User: The target is the MITD1 C-terminal phospholipase D-like domain-containing protein from Heligmosomoides polygyrus, and the binder is a 64-residue minibinder.
Target sequence: MEQRKIEANSVGHGYDKIFGRCLDEKLTAVHVQDAYVCAHHQIMNFVRFCELVVSGAPNIRCINLLTGMEGRNSQSAFDELARSLEKVNVVLKVEFSSSLHDREIRFNNGWIVKIGRGLDYFKNPGKYVLGASDLNFRPCHETIVDIMRQKK
Starting binder: SDEEKVKKYKKKLDEALELYAKTGTNVAEVRKLYYLLHAAAKRAGDLETVAYALRKLAEFEATQ

Predicted structure:
């Protein structure tokens, strides 16, 4: 088990830095539980997470998202992402729930990552600034990251 | 290592492209391997392979 604290206004915490170690040849499915994947920027964060998974896990076949009921208003965005992932032989499954409390990401190779703010731990960037595009340059909110590995 | 992954993905990509050429199938796997190769090459600092992967993927997509 590893716990990290992301300090307020710190940089260098893109998804590759948090999740990169979780991506290997054993990984075939990822389960994302986060009540707040509904606003445009939150969905863009989820797209970036999917890009990381596709480009780092050669045997990935399925990405599952369980999010809050407000995500239903963004069904067309999720449908568009699903079509994009199908082009690389990955199925996106999206479900909605009104009772989510925990934010966690489970990798079926045994990694579990819990982030207090879920995937949405970045501060709002300005338009024409460093960090507007590359999440490793984007300042963060303070949050705790727990990285766990279940033993075989 | 990322250098070993670059070599591995180049080999797998050659095999996937050969299957595609013979059968017209396997498009999704070719795409995935280009993404895997690109990411591994970037981590390895292999800028020639990064540029190659992007160009070849663009050429491949133009035929789809």
Everything discussed here, structures and outcomes alike, is computed by a model and not measured in an assay. The first edit is Leu36→His in the binder. What does Leu36 do, and how does the variant fare?

Model: Leu36 sits in the binder's second helix, where it rests against the target's Ser55, Gly56 and Pro58. Replacing it gives a large predicted loss, and the model no longer settles on a placement it trusts, so there are no new contacts to read. A likely reason is that histidine is more polar than leucine and suits this largely nonpolar contact less well. The starting design remains the running best.

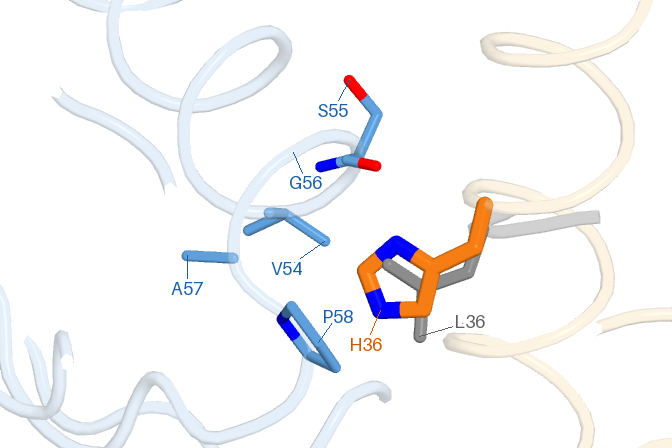
Leu36→His, with the old side chain in gray, the new one in orange and the target's Val54, Ser55, Gly56, Ala57 and Pro58 in blue. Throughout, dashed lines are the polar contacts of just the one model drawn; only those that persist from model to model count as bonds in the text.

User: Next is Lys32→Thr, back on the starting design. What is lost or gained there?

Model: Lys32 lies one helical turn before Leu36. Its side chain hydrogen-bonds to the backbone of the target's Ile60 and also lies against Val88. With threonine the result is a large predicted loss, again without a dependable pose. Threonine is shorter and uncharged, so it probably cannot reach what lysine reaches. The edit is dropped.

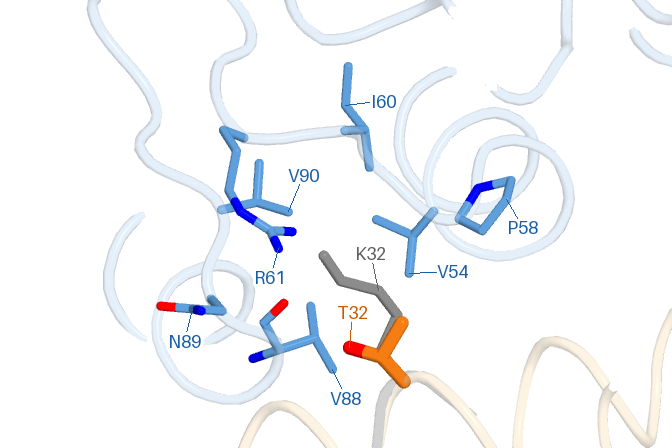
Lys32→Thr, laid onto the earlier design's pose, with target residues Val54, Pro58, Ile60, Arg61, Val88, Asn89 and Val90.

User: Then Lys32→Met, which keeps much of the length but not the charge?

Model: The same two contacts are at stake, the Ile60 backbone and Val88. This variant is also a large predicted loss, and its pose cannot be relied on. Methionine could still touch Val88, but its side chain has no N–H to give to a backbone carbonyl, which suggests that greasy length alone is not enough. The starting design stands.

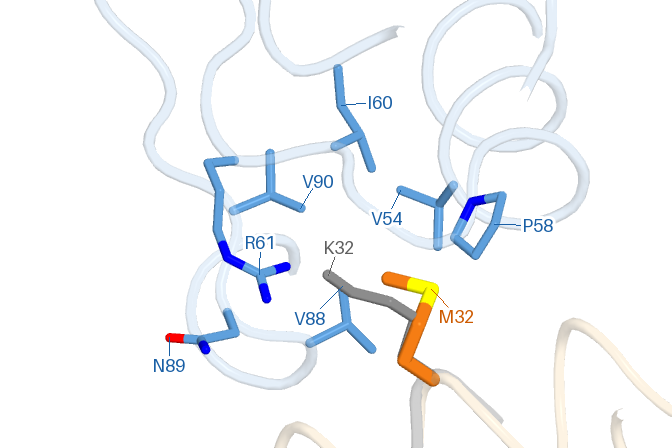
Lys32→Met, laid onto the earlier design's pose, with target residues Val54, Pro58, Ile60, Arg61, Val88, Asn89 and Val90.

User: Now two edits together: Lys32→Arg and Leu36→Phe. One keeps the positive charge, the other swaps one nonpolar side chain for a larger, aromatic one.

Model: Between them, the old residues cover the Ile60 backbone, Val88, Ser55, Gly56 and Pro58. The pair brings a large predicted loss, with no trustworthy pose. Phenylalanine's extra bulk may be hard to fit, but the edits arrive together, so neither can be blamed. Neither is kept.

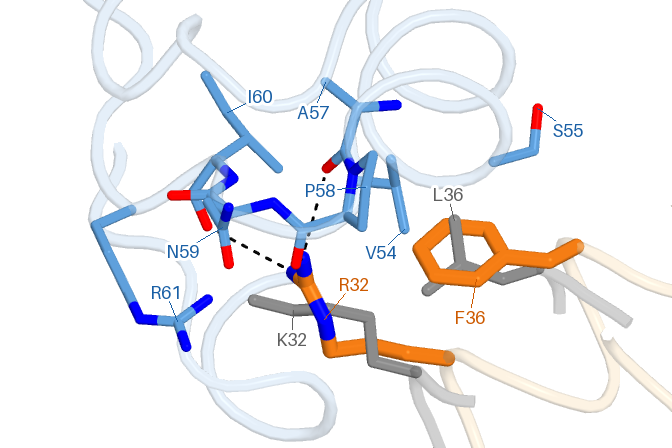
Lys32→Arg and Leu36→Phe, with target residues Val54, Ser55, Ala57, Pro58, Asn59, Ile60 and Arg61.

User: What about Leu36→Val, a smaller nonpolar side chain in the same place?

Model: Leu36 still starts from its contacts with Ser55, Gly56 and Pro58. Here the model reports a predicted gain. Val36 keeps Ser55 and Pro58 but gives up Gly56. Elsewhere, the binder's Tyr9 now hydrogen-bonds to Glu25 and meets Pro58, while its Glu29 forms a salt bridge with Arg61. Perhaps the slimmer side chain lets the helices sit closer. Val36 is carried forward.

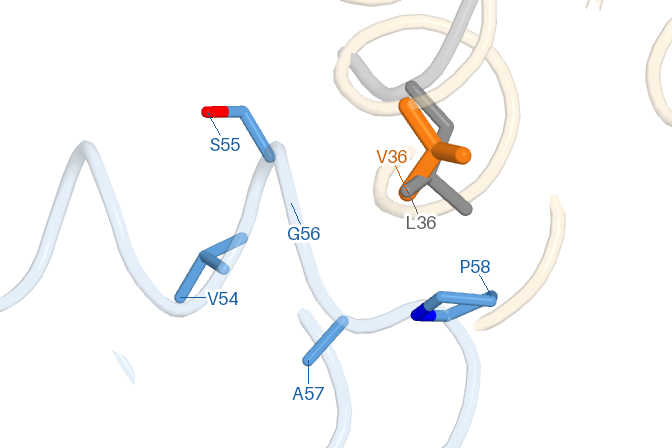
Leu36→Val, with target residues Val54, Ser55, Gly56, Ala57 and Pro58.

User: On top of Val36, the next variant combines Leu47→Ser and Leu57→Ile, both in the third helix. Do those residues touch the target?

Model: Neither has a lasting target contact, before or after the edits. Even so, the pair scores a predicted gain. Tyr9 adds contact with Glu25 and Tyr35 reaches Val54, while Arg31 lets go of Lys87 and Val88. These shifts don't really explain the result, and the two edits cannot be separated. Both join the running best.

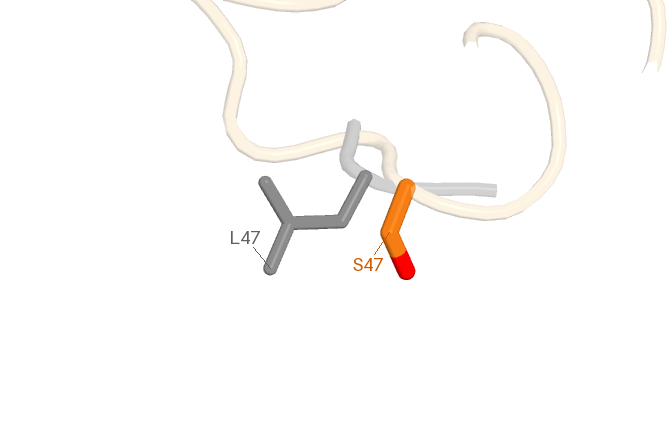
Leu47→Ser in the third helix, where no target residue is close enough to be drawn.

User: Lys12→Arg comes next, in the first helix. Same charge, different head group.

Model: Lys12 makes no steady contact with the target beforehand. The swap is a predicted gain. Arg12 hydrogen-bonds to the target's Asn59, and nearby Lys8 now also lies against Glu25. Arginine has more N–H groups to offer than lysine, which may help it find a partner in this polar loop. Arg12 stays in.

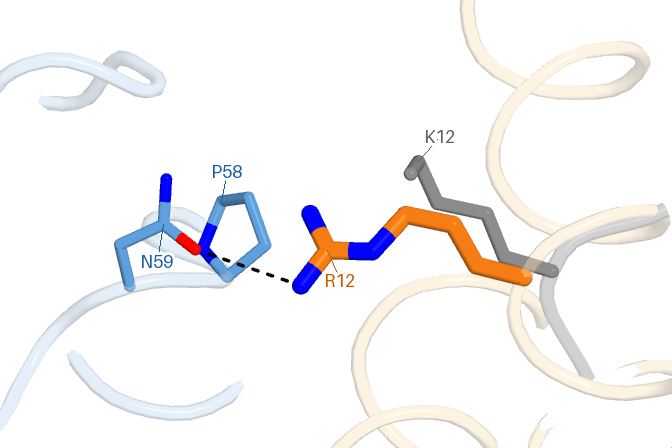
Lys12→Arg, with target residues Pro58 and Asn59.

User: And its neighbour, Leu13→Phe?

Model: Leu13 has no steady target contact, and neither does the phenylalanine that replaces it. The variant is nevertheless a predicted gain. The change at the interface is at Lys32, which trades its packing against Pro58 for a hydrogen bond to that residue's backbone. How an edit away from the target brings this about is not clear from the contacts. Phe13 is carried forward.

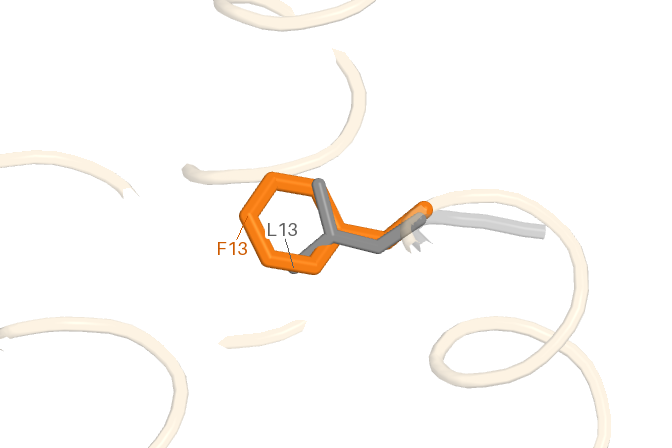
Leu13→Phe in the first helix, where no target residue is close enough to be drawn.

User: Now another pair, Glu29→Leu with Arg31→Asn. What are those two doing in the running best?

Model: Glu29 hydrogen-bonds to the target's Asn89, while Arg31 only grazes Lys87 and Val88. Changing both results in a predicted loss. Leu29 touches nothing steadily, although Asn31 gains a hydrogen bond to the backbone of Lys87. Lys32 moves its hydrogen bond from the Pro58 backbone to that of Val88. Leucine cannot hydrogen-bond through its side chain, so the missing Asn89 contact is a plausible cost, but the pair doesn't prove it. Both edits are left out.

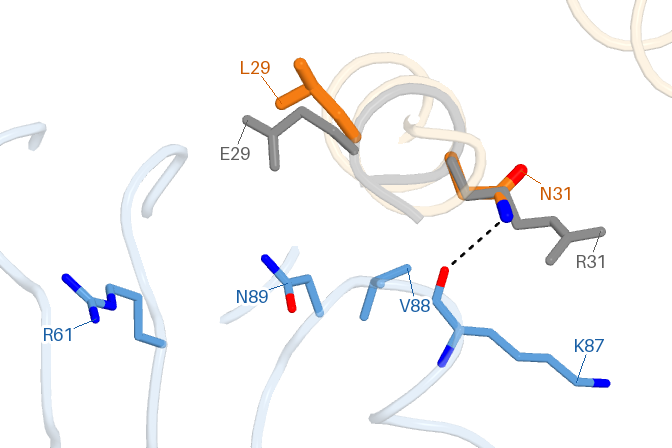
Glu29→Leu and Arg31→Asn, with target residues Arg61, Lys87, Val88 and Asn89.

User: Tyr9→Ala, then, which strips the side chain back almost entirely?

Model: Tyr9 hydrogen-bonds to Glu25 and lies against both Glu25 and Pro58. Its removal is a predicted loss. Ala9 reaches nothing, and Arg12 swings over to Glu25 and Pro58, forming a salt bridge with Glu25 but giving up Asn59. That rearrangement apparently doesn't make up for the lost aromatic ring and hydroxyl. Tyr9 stays.

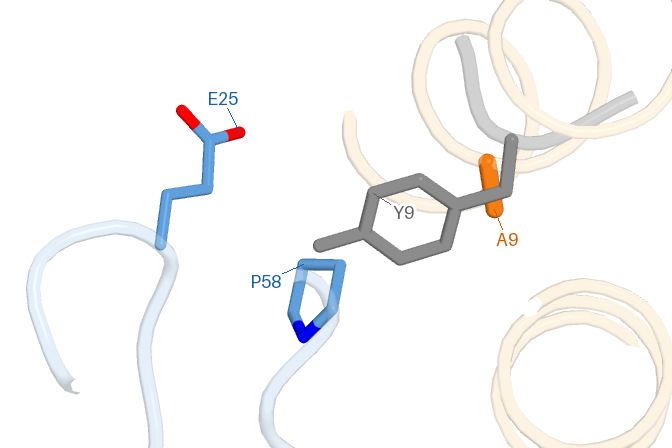
Tyr9→Ala, with target residues Glu25 and Pro58.

User: How about the other tyrosine, Tyr35→Asp?

Model: Tyr35, in the second helix, covers Val54, Ser55 and Val88. Aspartate there means a large predicted loss, and the model finds no pose it trusts. A small, negatively charged side chain is a poor substitute for a broad aromatic one beside two valines. The running best is unchanged.

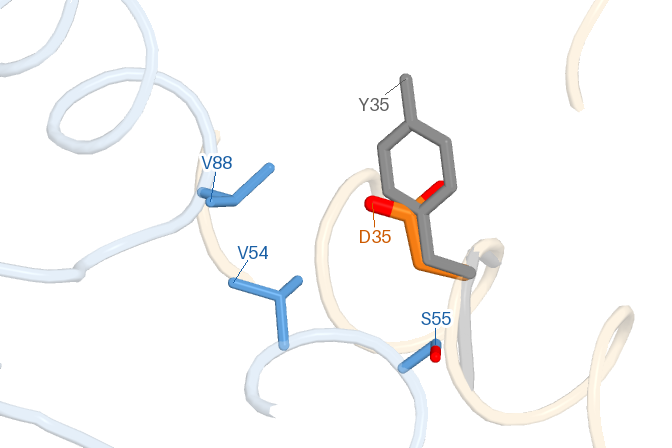
Tyr35→Asp, laid onto the earlier design's pose, with target residues Val54, Ser55 and Val88.

User: Lys32→Arg appeared earlier alongside another edit. What happens when it is tried alone on the running best?

Model: Lys32 now hydrogen-bonds to the backbone of both Pro58 and Ile60 and touches Val88, despite sitting near the like-charged Arg61. Arginine alone is a predicted loss, though the pose holds. Arg32 keeps the Pro58 backbone, Val88 and the nearby like charge, but not the bond to Ile60. Its bulkier head group may fit less well between the two backbone partners. Lysine is retained.

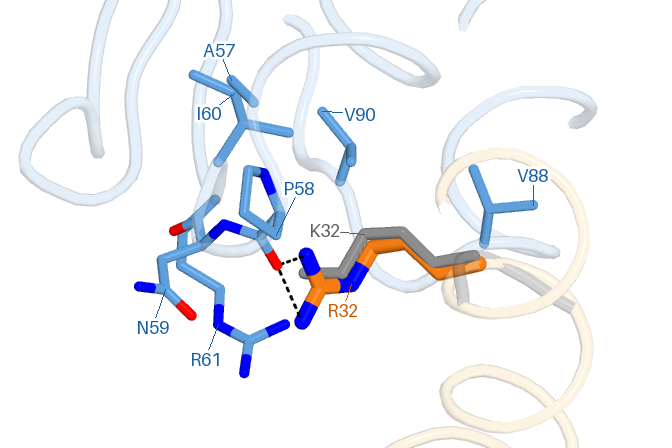
Lys32→Arg, with target residues Ala57, Pro58, Asn59, Ile60, Arg61, Val88 and Val90.

User: Val36→Gln is next, putting an amide where the valine is.

Model: Val36 rests on Ser55 and Pro58. The outcome is a large predicted loss, with no reliable pose to inspect. Glutamine is longer and polar, and burying its amide without a partner would be costly, which fits the earlier result with histidine. Val36 remains.

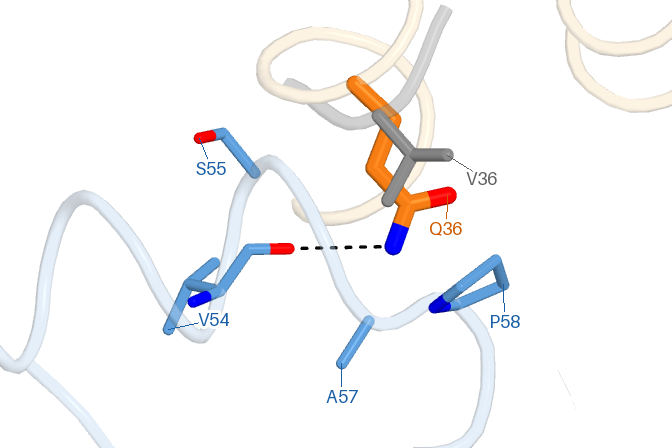
Val36→Gln, with target residues Val54, Ser55, Ala57 and Pro58.

User: Since Lys32 sits near the target's Arg61, what does Lys32→Glu do?

Model: It puts the opposite charge beside Arg61, at the expense of lysine's hydrogen bonds to the Pro58 and Ile60 backbones and its contact with Val88. The model returns a large predicted loss and no dependable placement. Glutamate's carboxylate has no N–H to give to backbone carbonyls, and a possible attraction to Arg61 evidently doesn't compensate. The edit is not kept.

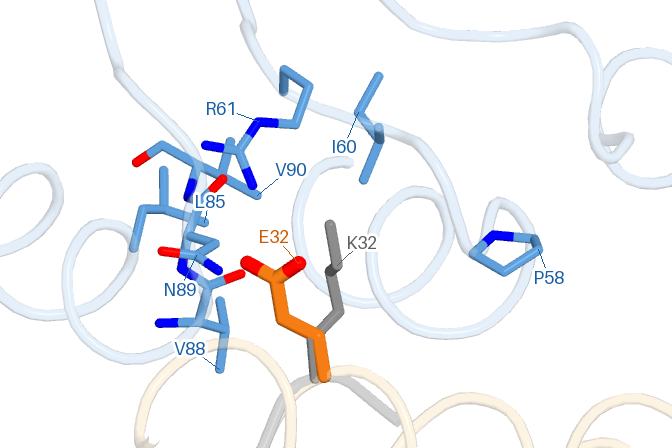
Lys32→Glu, laid onto the earlier design's pose, with target residues Pro58, Ile60, Arg61, Leu85, Val88, Asn89 and Val90.

User: Glu29→Pro changes position 29 on its own. Does that tell us more?

Model: Glu29's contact is the hydrogen bond to Asn89. Proline in its place is a predicted loss. Pro29 has no steady target contact, and Lys32 now packs against Pro58 and Ile60 but drops its hydrogen bond to the Pro58 backbone. Two causes are possible: the missing glutamate, and proline's habit of disturbing helices. Glu29 is kept.

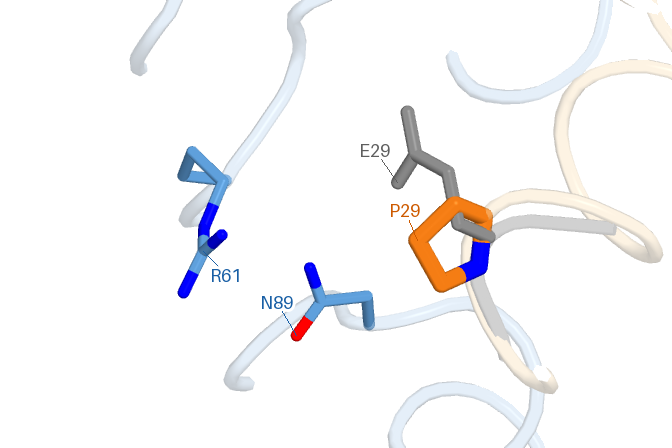
Glu29→Pro, with target residues Arg61 and Asn89.

User: Ala28→Ile enlarges a small residue. What surrounds it?

Model: Ala28, near the start of the second helix, lies directly against Val88 and Asn89. Isoleucine there is a large predicted loss, without a pose the model trusts. Although it is nonpolar too, its added bulk probably has no room at so close a contact. Alanine stays.

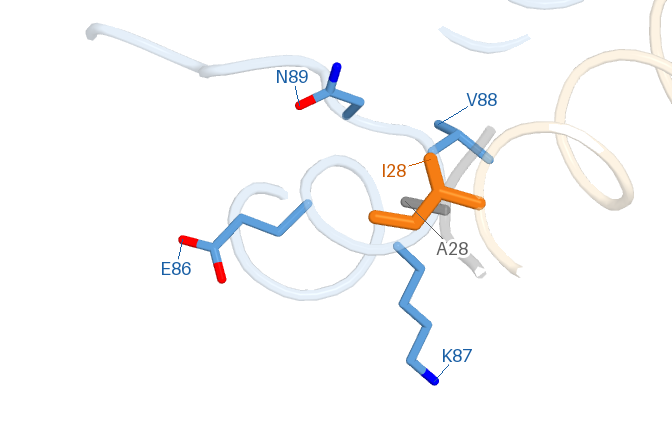
Ala28→Ile, with target residues Glu86, Lys87, Val88 and Asn89.

User: Next, Tyr9→Lys together with Glu29→Asp.

Model: Tyr9 holds Glu25 and Pro58, and Glu29 holds Asn89. Together the edits give a predicted loss. Lys9 makes no steady contact, even with the acidic Glu25 in the area. Asp29 keeps the hydrogen bond to Asn89 and adds a salt bridge to Arg61, while Ala39 loses touch with Ser55. The loss of Tyr9 is the likelier cause, since Tyr9→Ala also falls when tried alone, but this pair cannot settle it. Neither edit goes forward.

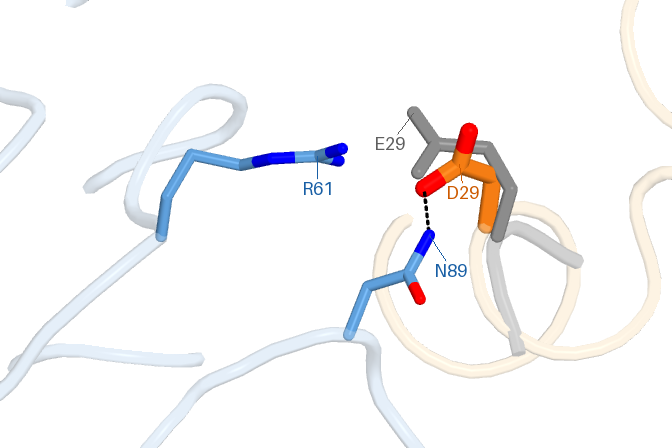
Glu29→Asp, with target residues Arg61 and Asn89.

User: Glu29→Leu returns, this time with Arg31→Glu.

Model: Again the hydrogen bond to Asn89 and Arg31's light touch on Lys87 and Val88 are at stake. This pair is a large predicted loss, heavier than the one with Asn31. Leu29 has no steady contact, and Glu31 grazes the same residues as arginine did. Lys32 again moves from the Pro58 backbone to that of Val88, and Ala39 leaves Ser55. With Leu29 in both pairs, glutamate looks worse than asparagine at position 31, though the contacts don't show why. The running best stands.

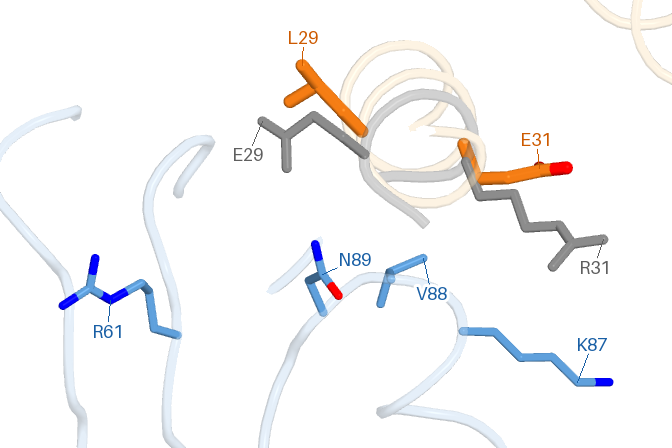
Glu29→Leu and Arg31→Glu, with target residues Arg61, Lys87, Val88 and Asn89.

User: And Lys8→Arg, in the first helix?

Model: Lys8 forms a salt bridge with the target's Glu25 and lies against it. Arginine leaves the prediction essentially level, neither gain nor loss. Arg8 keeps the salt bridge but not the closer packing. Either positive charge seems able to answer Glu25. Lys8 is retained.

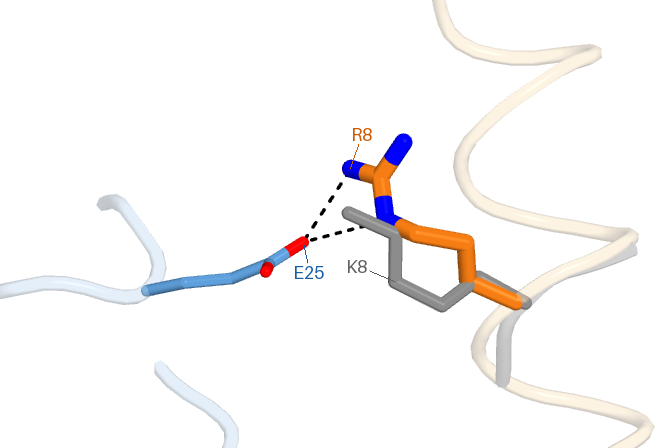
Lys8→Arg, with target residue Glu25.

User: Which design comes out best overall, then?

Model: It is the one carrying Leu36→Val, Leu47→Ser, Leu57→Ile, Lys12→Arg and Leu13→Phe, a large predicted gain over the starting design.
Best design: SDEEKVKKYKKRFDEALELYAKTGTNVAEVRKLYYVLHAAAKRAGDSETVAYALRKIAEFEATQ

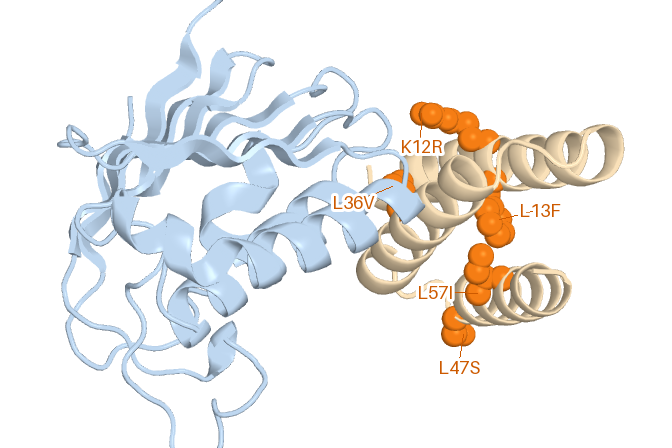
The whole complex, with the target in pale blue, the binder in pale orange and the side chains that differ from the start as orange spheres.

User: What does this target want from a binder?

Model: The predictions favor a second helix that lies closely along Val54, Ser55, Pro58 and Val88. Position 36 wants a compact nonpolar side chain: valine does better than leucine, while histidine and glutamine fail. Position 35 favors tyrosine over aspartate, and position 28 favors alanine over bulky isoleucine. Position 32 is the most exacting. It wants lysine, whose side chain reaches the backbone of Pro58 and Ile60; arginine alone loses ground, and threonine, methionine and glutamate lose far more.

The first helix serves the polar edge. A positive charge at position 8 answers Glu25, with lysine and arginine about equal. Tyrosine at position 9 reaches Glu25 and Pro58, and arginine at position 12 finds Asn59.

Glutamate at position 29 is worth keeping for Asn89, with some doubt, because its replacements either come with other edits or involve proline. Glutamate at position 31 looks unwise, though it is only seen beside Leu29. The edits at positions 13, 47 and 57 show that residues off the interface can matter too, for reasons the contacts leave open.

What to avoid, on these predictions, is polar or oversized side chains against Ser55 and Pro58, added bulk beside Val88 and Asn89, and anything but lysine at position 32.